# Changing a minibinder against an Achromobacter cupin

Target, a cupin domain-containing protein from Achromobacter (possibly one domain of it): MKLIQDSDEVETSMQGIAHRTIASHRDGLTGLSVWHQKIAVGMATPDHWHECSEVIVCEQGRGRVESDEGSLRFSAGMSVAIPGCVVHQIFNDGQDTLVIRGILAASPVEVFHPDGEPLPLPWIS

Starting binder, 85 residues: MKKIAKVAKKVMDGEKDPEEIRVADPEEYEEIGPEPIEVELDGEKFVVSRKGDAIRVYDVEEKMSLTFLENEELFEKALEALAER

A model of the two together, with the target as the first chain:
Amino acid sequence: MKLIQDSDEVETSMQGIAHRTIASHRDGLTGLSVWHQKIAVGMATPDHWHECSEVIVCEQGRGRVESDEGSLRFSAGMSVAIPGCVVHQIFNDGQDTLVIRGILAASPVEVFHPDGEPLPLPWIS
Amino acid sequence: MKKIAKVAKKVMDGEKDPEEIRVADPEEYEEIGPEPIEVELDGEKFVVSRKGDAIRVYDVEEKMSLTFLENEELFEKALEALAER
Repeated sequence: MKLIQDSDEVETSMQGIAHRTIASHRDGLTGLSVWHQKIAVGMATPDHWHECSEVIVCEQGRGRVESDEGSLRFSAGMSVAIPGCVVHQIFNDGQDTLVIRGILAASPVEVFHPDGEPLPLPWIS
Repeated sequence: MKKIAKVAKKVMDGEKDPEEIRVADPEEYEEIGPEPIEVELDGEKFVVSRKGDAIRVYDVEEKMSLTFLENEELFEKALEALAER
């Protein structure tokens, strides 16, 4: 077992996303990873998909998930369940930093562009 | 990063200078998004795709992209966030 402390420490950044991997296979997990991300106002994730399902827990701020299945708005205290292989993109169209915690049912997580080309992540997953 | 934002602003403002803005090959830039356009800024090539209220700008040389929202207030806040980094 490992005790893992949350922090404001940023491991890496991609497209205006400040990212930290909280837990993954590097901690002895299989089939599970937890990500912590901060998205600045007016910024968004890449449009992407992965085979594993994901739960996005909103800890601060508000945002929007756009997908092939439609658009969902969310704010602090809400969670978004994203089935595997659903193309999605997360936008911060709110007024403050969007702070989210992603729980993904794989480790490592392979991420793809909408057309199926691999999207290399600059972080351990 | 500053050039990506300037390119986004040119597209948001509806600039159409054919020396700087051209239709891009959609098959070549399929992963960037629908209806891509090429934008040249200071001799550097960018590819822009719009979907809904989102503008994605890809820097061909640096192989990186950013997505902005087509809202002046949100765009300015995105610029402020980028300048702090």

The site centred on the target's loop from Ala40 to Asp47. Around it lay the Glu11–Gly16 loop, strand residues Arg64, Gln89 and Phe91, nearby Asp93, and the His113–Pro118 loop. The binder began with its fourth strand and third helix against the central loop and its second helix near target His113.

All structures and binding effects here are computed estimates that would need experimental confirmation. Each mutant was made from the best design so far and compared with it.

## The acidic rim and the fourth strand

Mutant 1 carried Glu30Lys and Arg56Lys. Binder Glu30 had sat near the like charge of target Asp115, while Arg56 had grazed target Gln15 and His113. All told, the mutant was predicted to bind more strongly, and both changes were kept. Lys30 made no lasting contact, and Lys56 took over from binder Lys51 in a salt bridge with target Asp47. Relief of repulsion and the new pairing may both have helped.

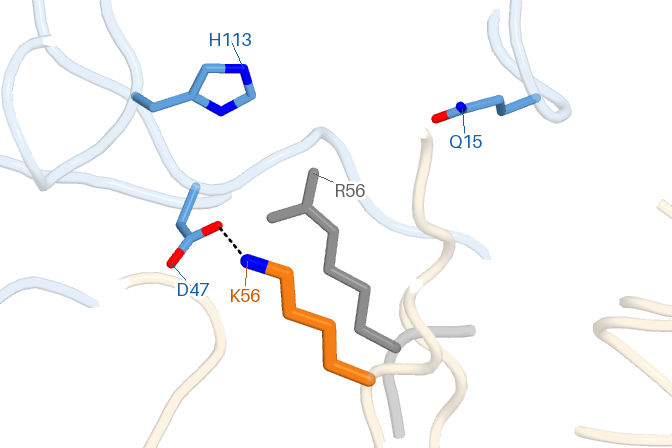
Arg56Lys near target Gln15, Asp47 and His113, with the old side chain gray, the new one orange and target residues blue. These views use one predicted model apiece and draw its polar contacts as dashes; the text goes by what most predictions agree on, which may be fewer bonds.

Mutant 2 combined Ser65Ala, Leu74Pro and Leu82Met. The backbone of Ser65 had hydrogen-bonded to target Gln15, Leu74 had rested on target Asp93, and Leu82 on target Gln15 and Met43. Under these changes, predicted interaction was strongly disfavoured, and the mutant was dropped. No reliable bound arrangement emerged. Proline may have distorted the third helix, though its effect was not isolated.

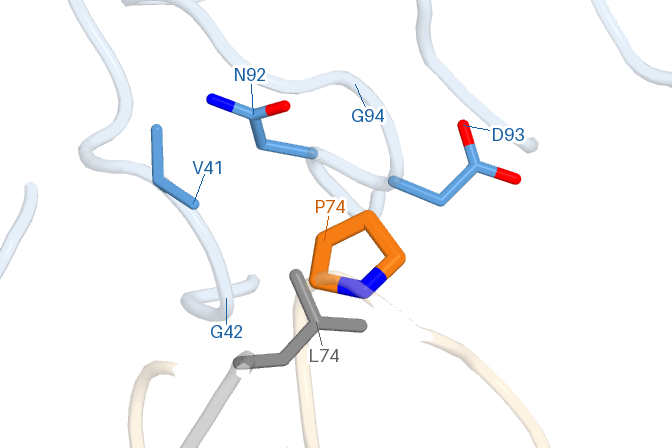
Leu74Pro with target Val41, Gly42, Asn92, Asp93 and Gly94.

Mutant 3 was Thr67Ala, in the fourth strand. The threonine had hydrogen-bonded to target Gln89 and lain against Phe91. Judged against the best design so far, it conferred diminished predicted binding and was discarded. Its position on the target became uncertain. Alanine lacks threonine's hydroxyl and branched shape, so it probably gave up both polar and packing contact.

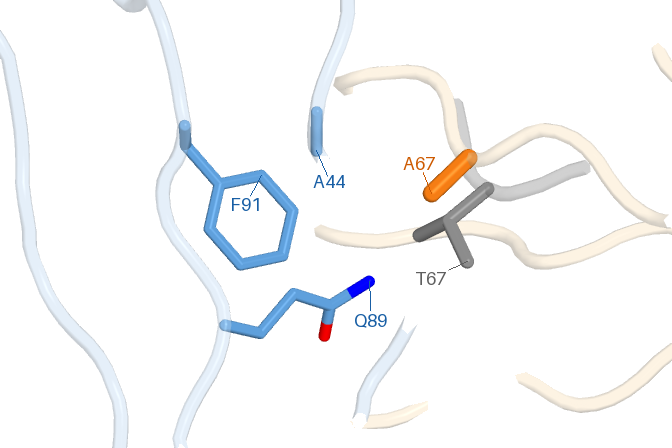
Thr67Ala with target Ala44, Gln89 and Phe91.

Mutant 4 paired Tyr29His in the second helix with Ser49Arg in the second strand. Neither old residue had touched the target consistently. Applied to this binder, the pair was predicted to be highly beneficial and was carried forward. His29 stayed out of contact, but Arg49 formed a salt bridge with target Asp47. A long, positive side chain reaching that carboxylate was the likelier contributor, although the changes were not separated.

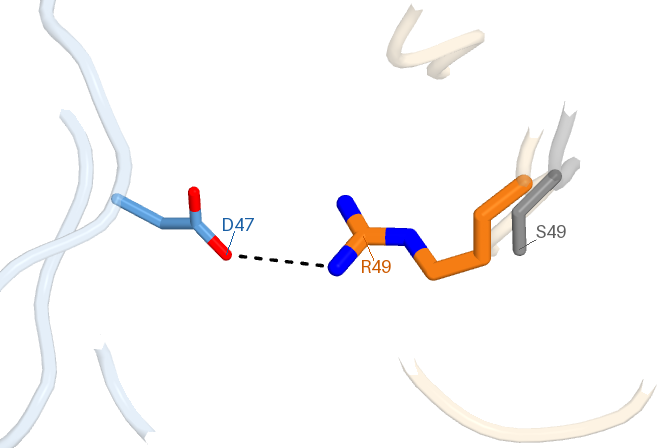
Ser49Arg with target Asp47.

Mutant 5 was Pro36Ala, at a loop position with no persistent target contact. The model suggested lower affinity than before, so proline stayed. Ala36 made no contact either, while binder Lys30 and Glu31 settled against target Asp115 and His113. These contacts did not explain the loss; proline may have usefully stiffened the loop.

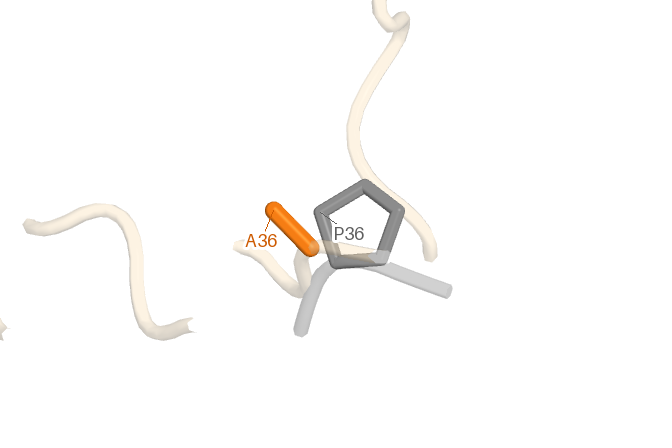
Pro36Ala, with no target residue close enough to be drawn.

## Around target Met43 and its flanks

Mutant 6 altered the binder by Asp53Trp, Ser65Leu and Lys77Ile. Asp53 had formed a salt bridge with target Arg64, Ser65 had no steady partner at this stage, and Lys77 had leaned on target Val41. The predicted grip was greatly loosened, and none was kept. The complex could not be modelled with confidence. Tryptophan removed a complementary charge and added bulk, one possible cause among the three changes.

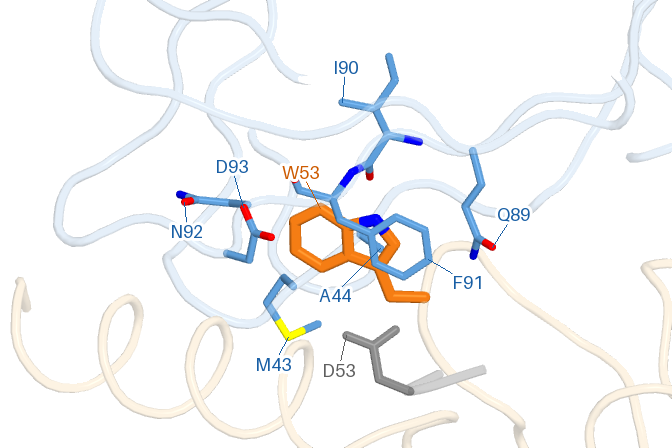
Asp53Trp, laid onto the earlier design's pose, with target Met43, Ala44 and Gln89 to Asp93.

Mutant 7 carried Arg49His, Ala78Gly and Leu82Lys. Arg49 had paired with target Asp47, Ala78 had packed against target Gly42 and Met43, and Leu82 against Met43. All told, it was predicted to bind about as well as before, and it was not adopted. The binder shifted, leaving His49 out of contact and Gly78 and Lys82 only brushing the target. Binder Lys51 now engaged target Asp47 and Gln89, and Tyr58 met target His113, which may have offset the losses.

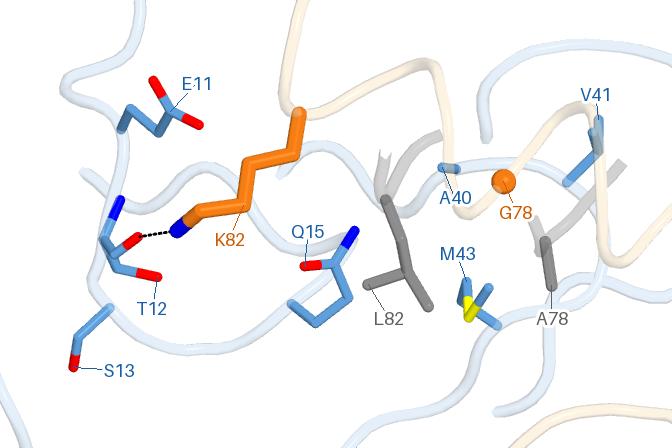
Ala78Gly and Leu82Lys with target Glu11 to Ser13, Gln15, Ala40, Val41 and Met43.

Mutant 8 combined Leu66Lys, Leu82Ile and Arg85Tyr. The leucines had touched target Gln15 and Met43 respectively, and Arg85 had hydrogen-bonded to target Ser13. Under these changes, computed interaction was heavily disfavoured, and they were dropped. Lys66, Ile82 and the unchanged Ala81 all lay against target Met43, while Tyr85 rested on Gln15. Placing a charge against the nonpolar methionine, or losing the hydrogen bond, may have been costly.

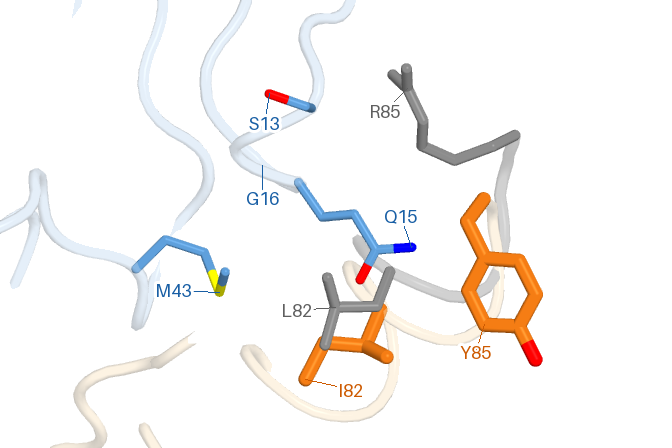
Arg85Tyr and Leu82Ile with target Ser13, Gln15, Gly16 and Met43.

Mutant 9 carried Glu31Phe, Glu35Asn and Leu66Ala. Glu31 had been close to negatively charged target Asp115, Glu35 had no regular contact, and Leu66 had touched target Gln15. Judged against the best design so far, the set conferred improved predicted binding and was retained. Phe31 packed against target His113 and hydrogen-bonded to it through the backbone, Asn35 remained free, and Ala66 still reached Gln15. Binder Lys51 regained target Asp47 and Ser65 made a backbone bond with target Ser13, although Thr67 left target Gln89 and Phe91. Less negative charge near an acidic surface plausibly contributed.

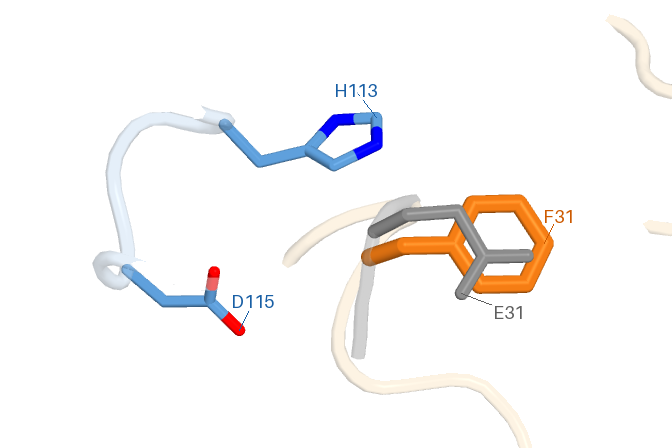
Glu31Phe with target His113 and Asp115, the old binder laid onto the new pose.

## The strand edge along target Gly42 and Ala44

Mutant 10 combined Asp53Pro, Leu69Tyr and Ala81Val. Asp53 had paired with target Arg64, and Ala81 had skimmed target Ala40. Leu69 had bonded backbone to backbone with target Gly42 and packed against Gly42, Met43 and Phe91. Applied to this binder, the set was predicted to be severely detrimental and was discarded. No dependable pose was found. The lost charge pair and crowding by tyrosine were both possible causes.

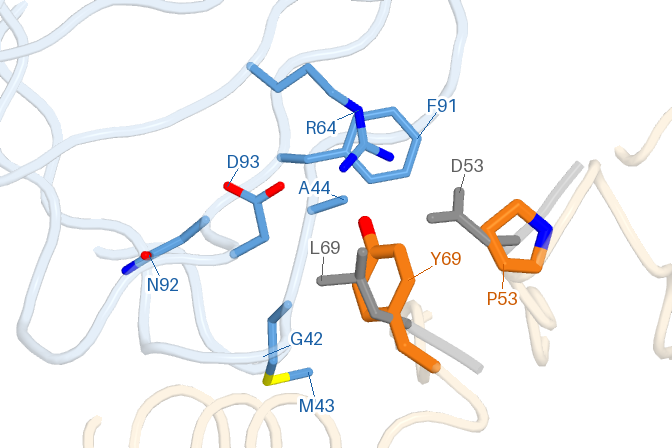
Leu69Tyr and Asp53Pro, laid onto the earlier design's pose, with target Gly42 to Ala44, Arg64 and Phe91 to Asp93.

Mutant 11 carried Ser65Gly, Thr67Phe and Ala81Met. Ser65 had made backbone hydrogen bonds with target Ser13 and Gln15, Thr67 had bonded likewise to target Ala44 and packed against it, and Ala81 had skimmed target Ala40. The model suggested far lower affinity, and the mutant was dropped. Its placement was again uncertain. Flexible glycine could have loosened the strand, and the larger side chains could have kept the backbones apart.

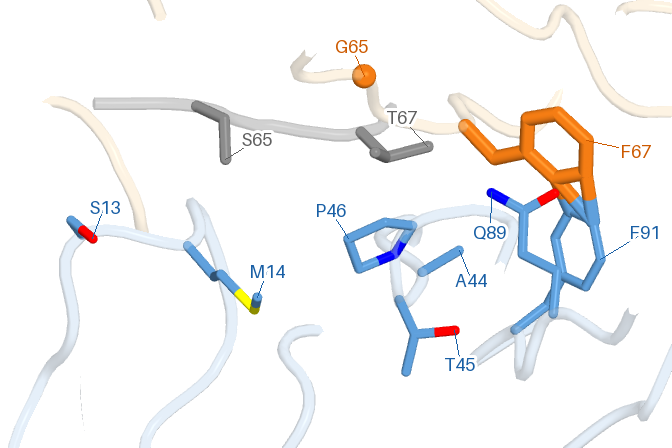
Thr67Phe and Ser65Gly with target Ser13, Met14, Ala44 to Pro46, Gln89 and Phe91.

Mutant 12 altered the binder by Lys16Leu, His29Lys and Leu69Ile. Of the old residues only Leu69 had steadily met the target, at Gly42, Met43 and Phe91. The predicted grip was tightened, and all three were kept. Ile69 preserved those contacts and added target Asp93, Lys29 brushed target His113, and Leu16 touched nothing. Binder Lys30 replaced Phe31 at His113, while Pro34 and Lys56 settled on target Asp115 and Pro46. Isoleucine suits strands and may have fitted better, but was not tested alone.

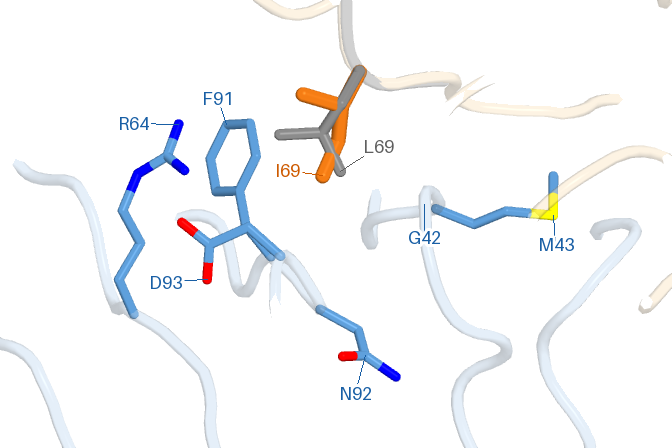
Leu69Ile with target Gly42, Met43, Arg64 and Phe91 to Asp93.

Mutant 13 paired Lys51Arg with Ser65Leu. Lys51 had formed a salt bridge with target Asp47, and Ser65 backbone bonds with target Ser13 and Gln15. All told, it was predicted to bind much more weakly and was set aside. Arg51 kept the bridge, but Leu65 lost Ser13. Binder Lys30, Pro34 and Lys56 lost their recent contacts, while Phe31 and Met64 found others. The leucine may have disturbed the strand's seating, though arginine could not be cleared.

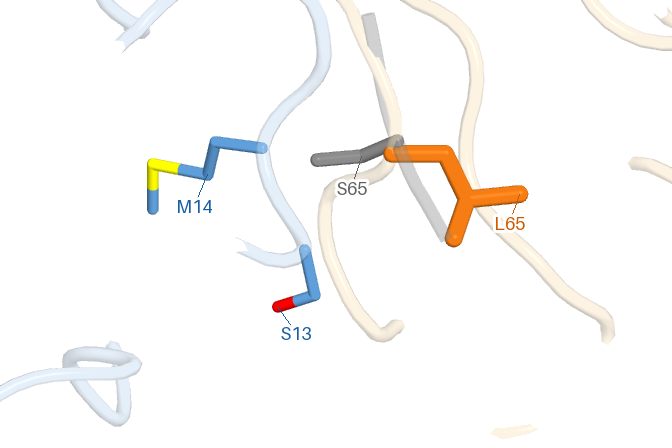
Ser65Leu with target Ser13 and Met14.

## Target Pro46 and the outer loops

Mutant 14 was Lys56Leu, in the third strand. The lysine had lain on target Pro46 and formed a salt bridge with Asp47. Under this change, predicted interaction was favoured, and leucine was kept. Leu56 packed against Pro46, and binder Thr67 gained contact with target Thr45. With binder Arg49 and Lys51 already serving Asp47, a nonpolar partner for the proline ring was probably worth more than another charge.

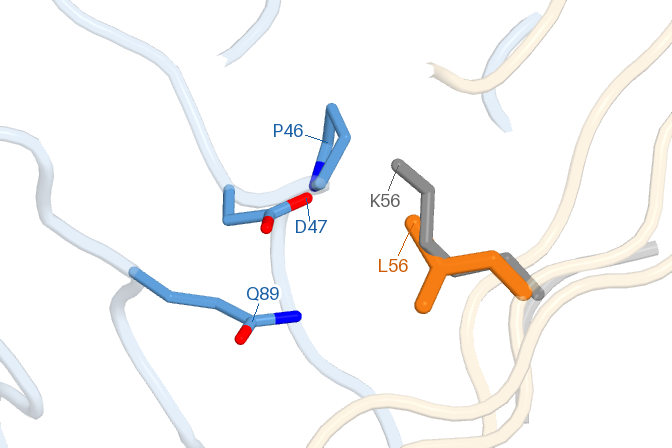
Lys56Leu with target Pro46, Asp47 and Gln89.

Mutant 15 combined Asp53Asn, Phe68Met and Leu82Trp. Asp53 had paired with target Arg64, Phe68 had covered target Met43, and Leu82 had touched target Gln15 and Met43. Judged against the best design so far, the set conferred diminished predicted binding and was dropped. Asn53 offered Arg64 only a hydrogen bond, Met68 scarcely reached Met43, Trp82 touched only Gln15, and binder Ala66 lost Gln15. Weaker charge pairing and thinner cover over Met43 were both plausible reasons.

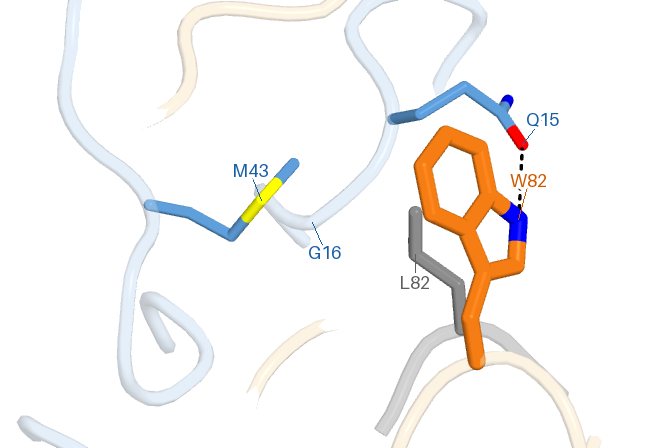
Leu82Trp with target Gln15, Gly16 and Met43.

Mutant 16 carried Gly33Leu, Met64Asn and Leu82Arg. The backbone of Gly33 had hydrogen-bonded to target His113, binder Met64 had rested on target Gln15, and Leu82 on Gln15 and Met43. Applied to this binder, the set was predicted to be strongly detrimental and was discarded. Arg82 formed a salt bridge with target Glu11, Asn64 moved to target Ser13, and binder Met1 took up Gln15 and Met43. Leu33, Lys30 and Pro34 all lost their hold on the His113 loop, perhaps because the binder's loop needed glycine's freedom.

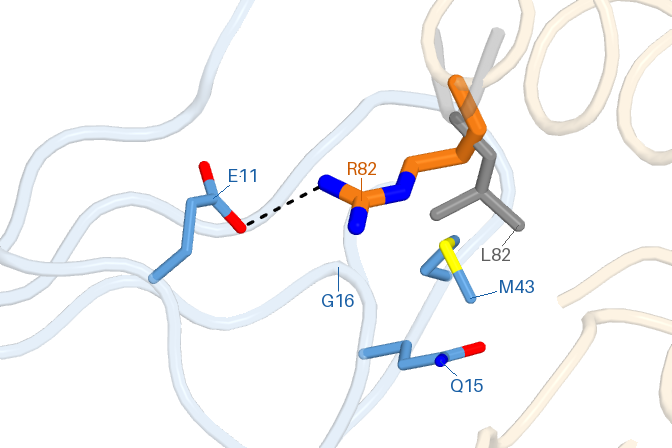
Leu82Arg with target Glu11, Gln15, Gly16 and Met43.

Mutant 17 was Lys29His, replacing a lysine that had lain against target Glu117. The model suggested that affinity stayed about where it was, and lysine remained. His29 only brushed target His113 and Asp115, so this peripheral position apparently contributed little with either residue.

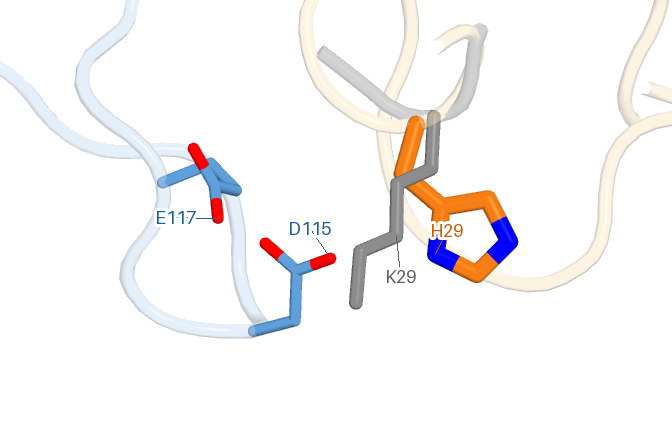
Lys29His with target Asp115 and Glu117.

## The whole interface

The best design overall was mutant 14, predicted to bind far better than the start, with a confidently modelled interface. It carried Lys16Leu, Tyr29Lys, Glu30Lys, Glu31Phe, Glu35Asn, Ser49Arg, Arg56Leu, Leu66Ala and Leu69Ile.

Its sequence: MKKIAKVAKKVMDGELDPEEIRVADPEEKKFIGPNPIEVELDGEKFVVRRKGDAILVYDVEEKMSATFIENEELFEKALEALAER

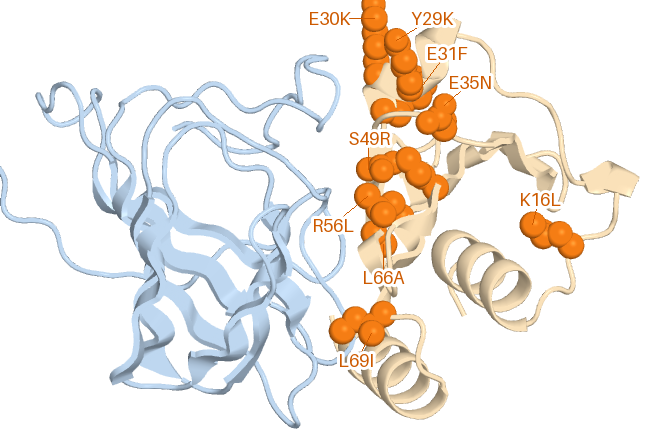
The final complex, with the target pale blue, the binder pale orange and side chains that differ from the start as orange spheres.

The predictions favoured a binder strand whose backbone paired with target Ser13, Gln15, Gly42 and Ala44, using Ser65, Thr67 and a medium-sized aliphatic residue at 69. Nonpolar side chains completed the centre: binder Phe68, Ala78 and Leu82 around target Met43, Ala54 and Ile69 on target Phe91, and Leu56 on target Pro46. At the rim, they favoured positive residues at binder 49 and 51 for target Asp47, aspartate at 53 for target Arg64, and no acids at 30 and 31 near target Asp115.

The clearest changes to avoid were Thr67Ala and Pro36Ala, each predicted to weaken binding alone. Replacing Ser65, Asp53 or Gly33, putting proline in the third helix, and adding bulk at 67, 69 or 81 also accompanied predicted losses, but only in combination with other changes.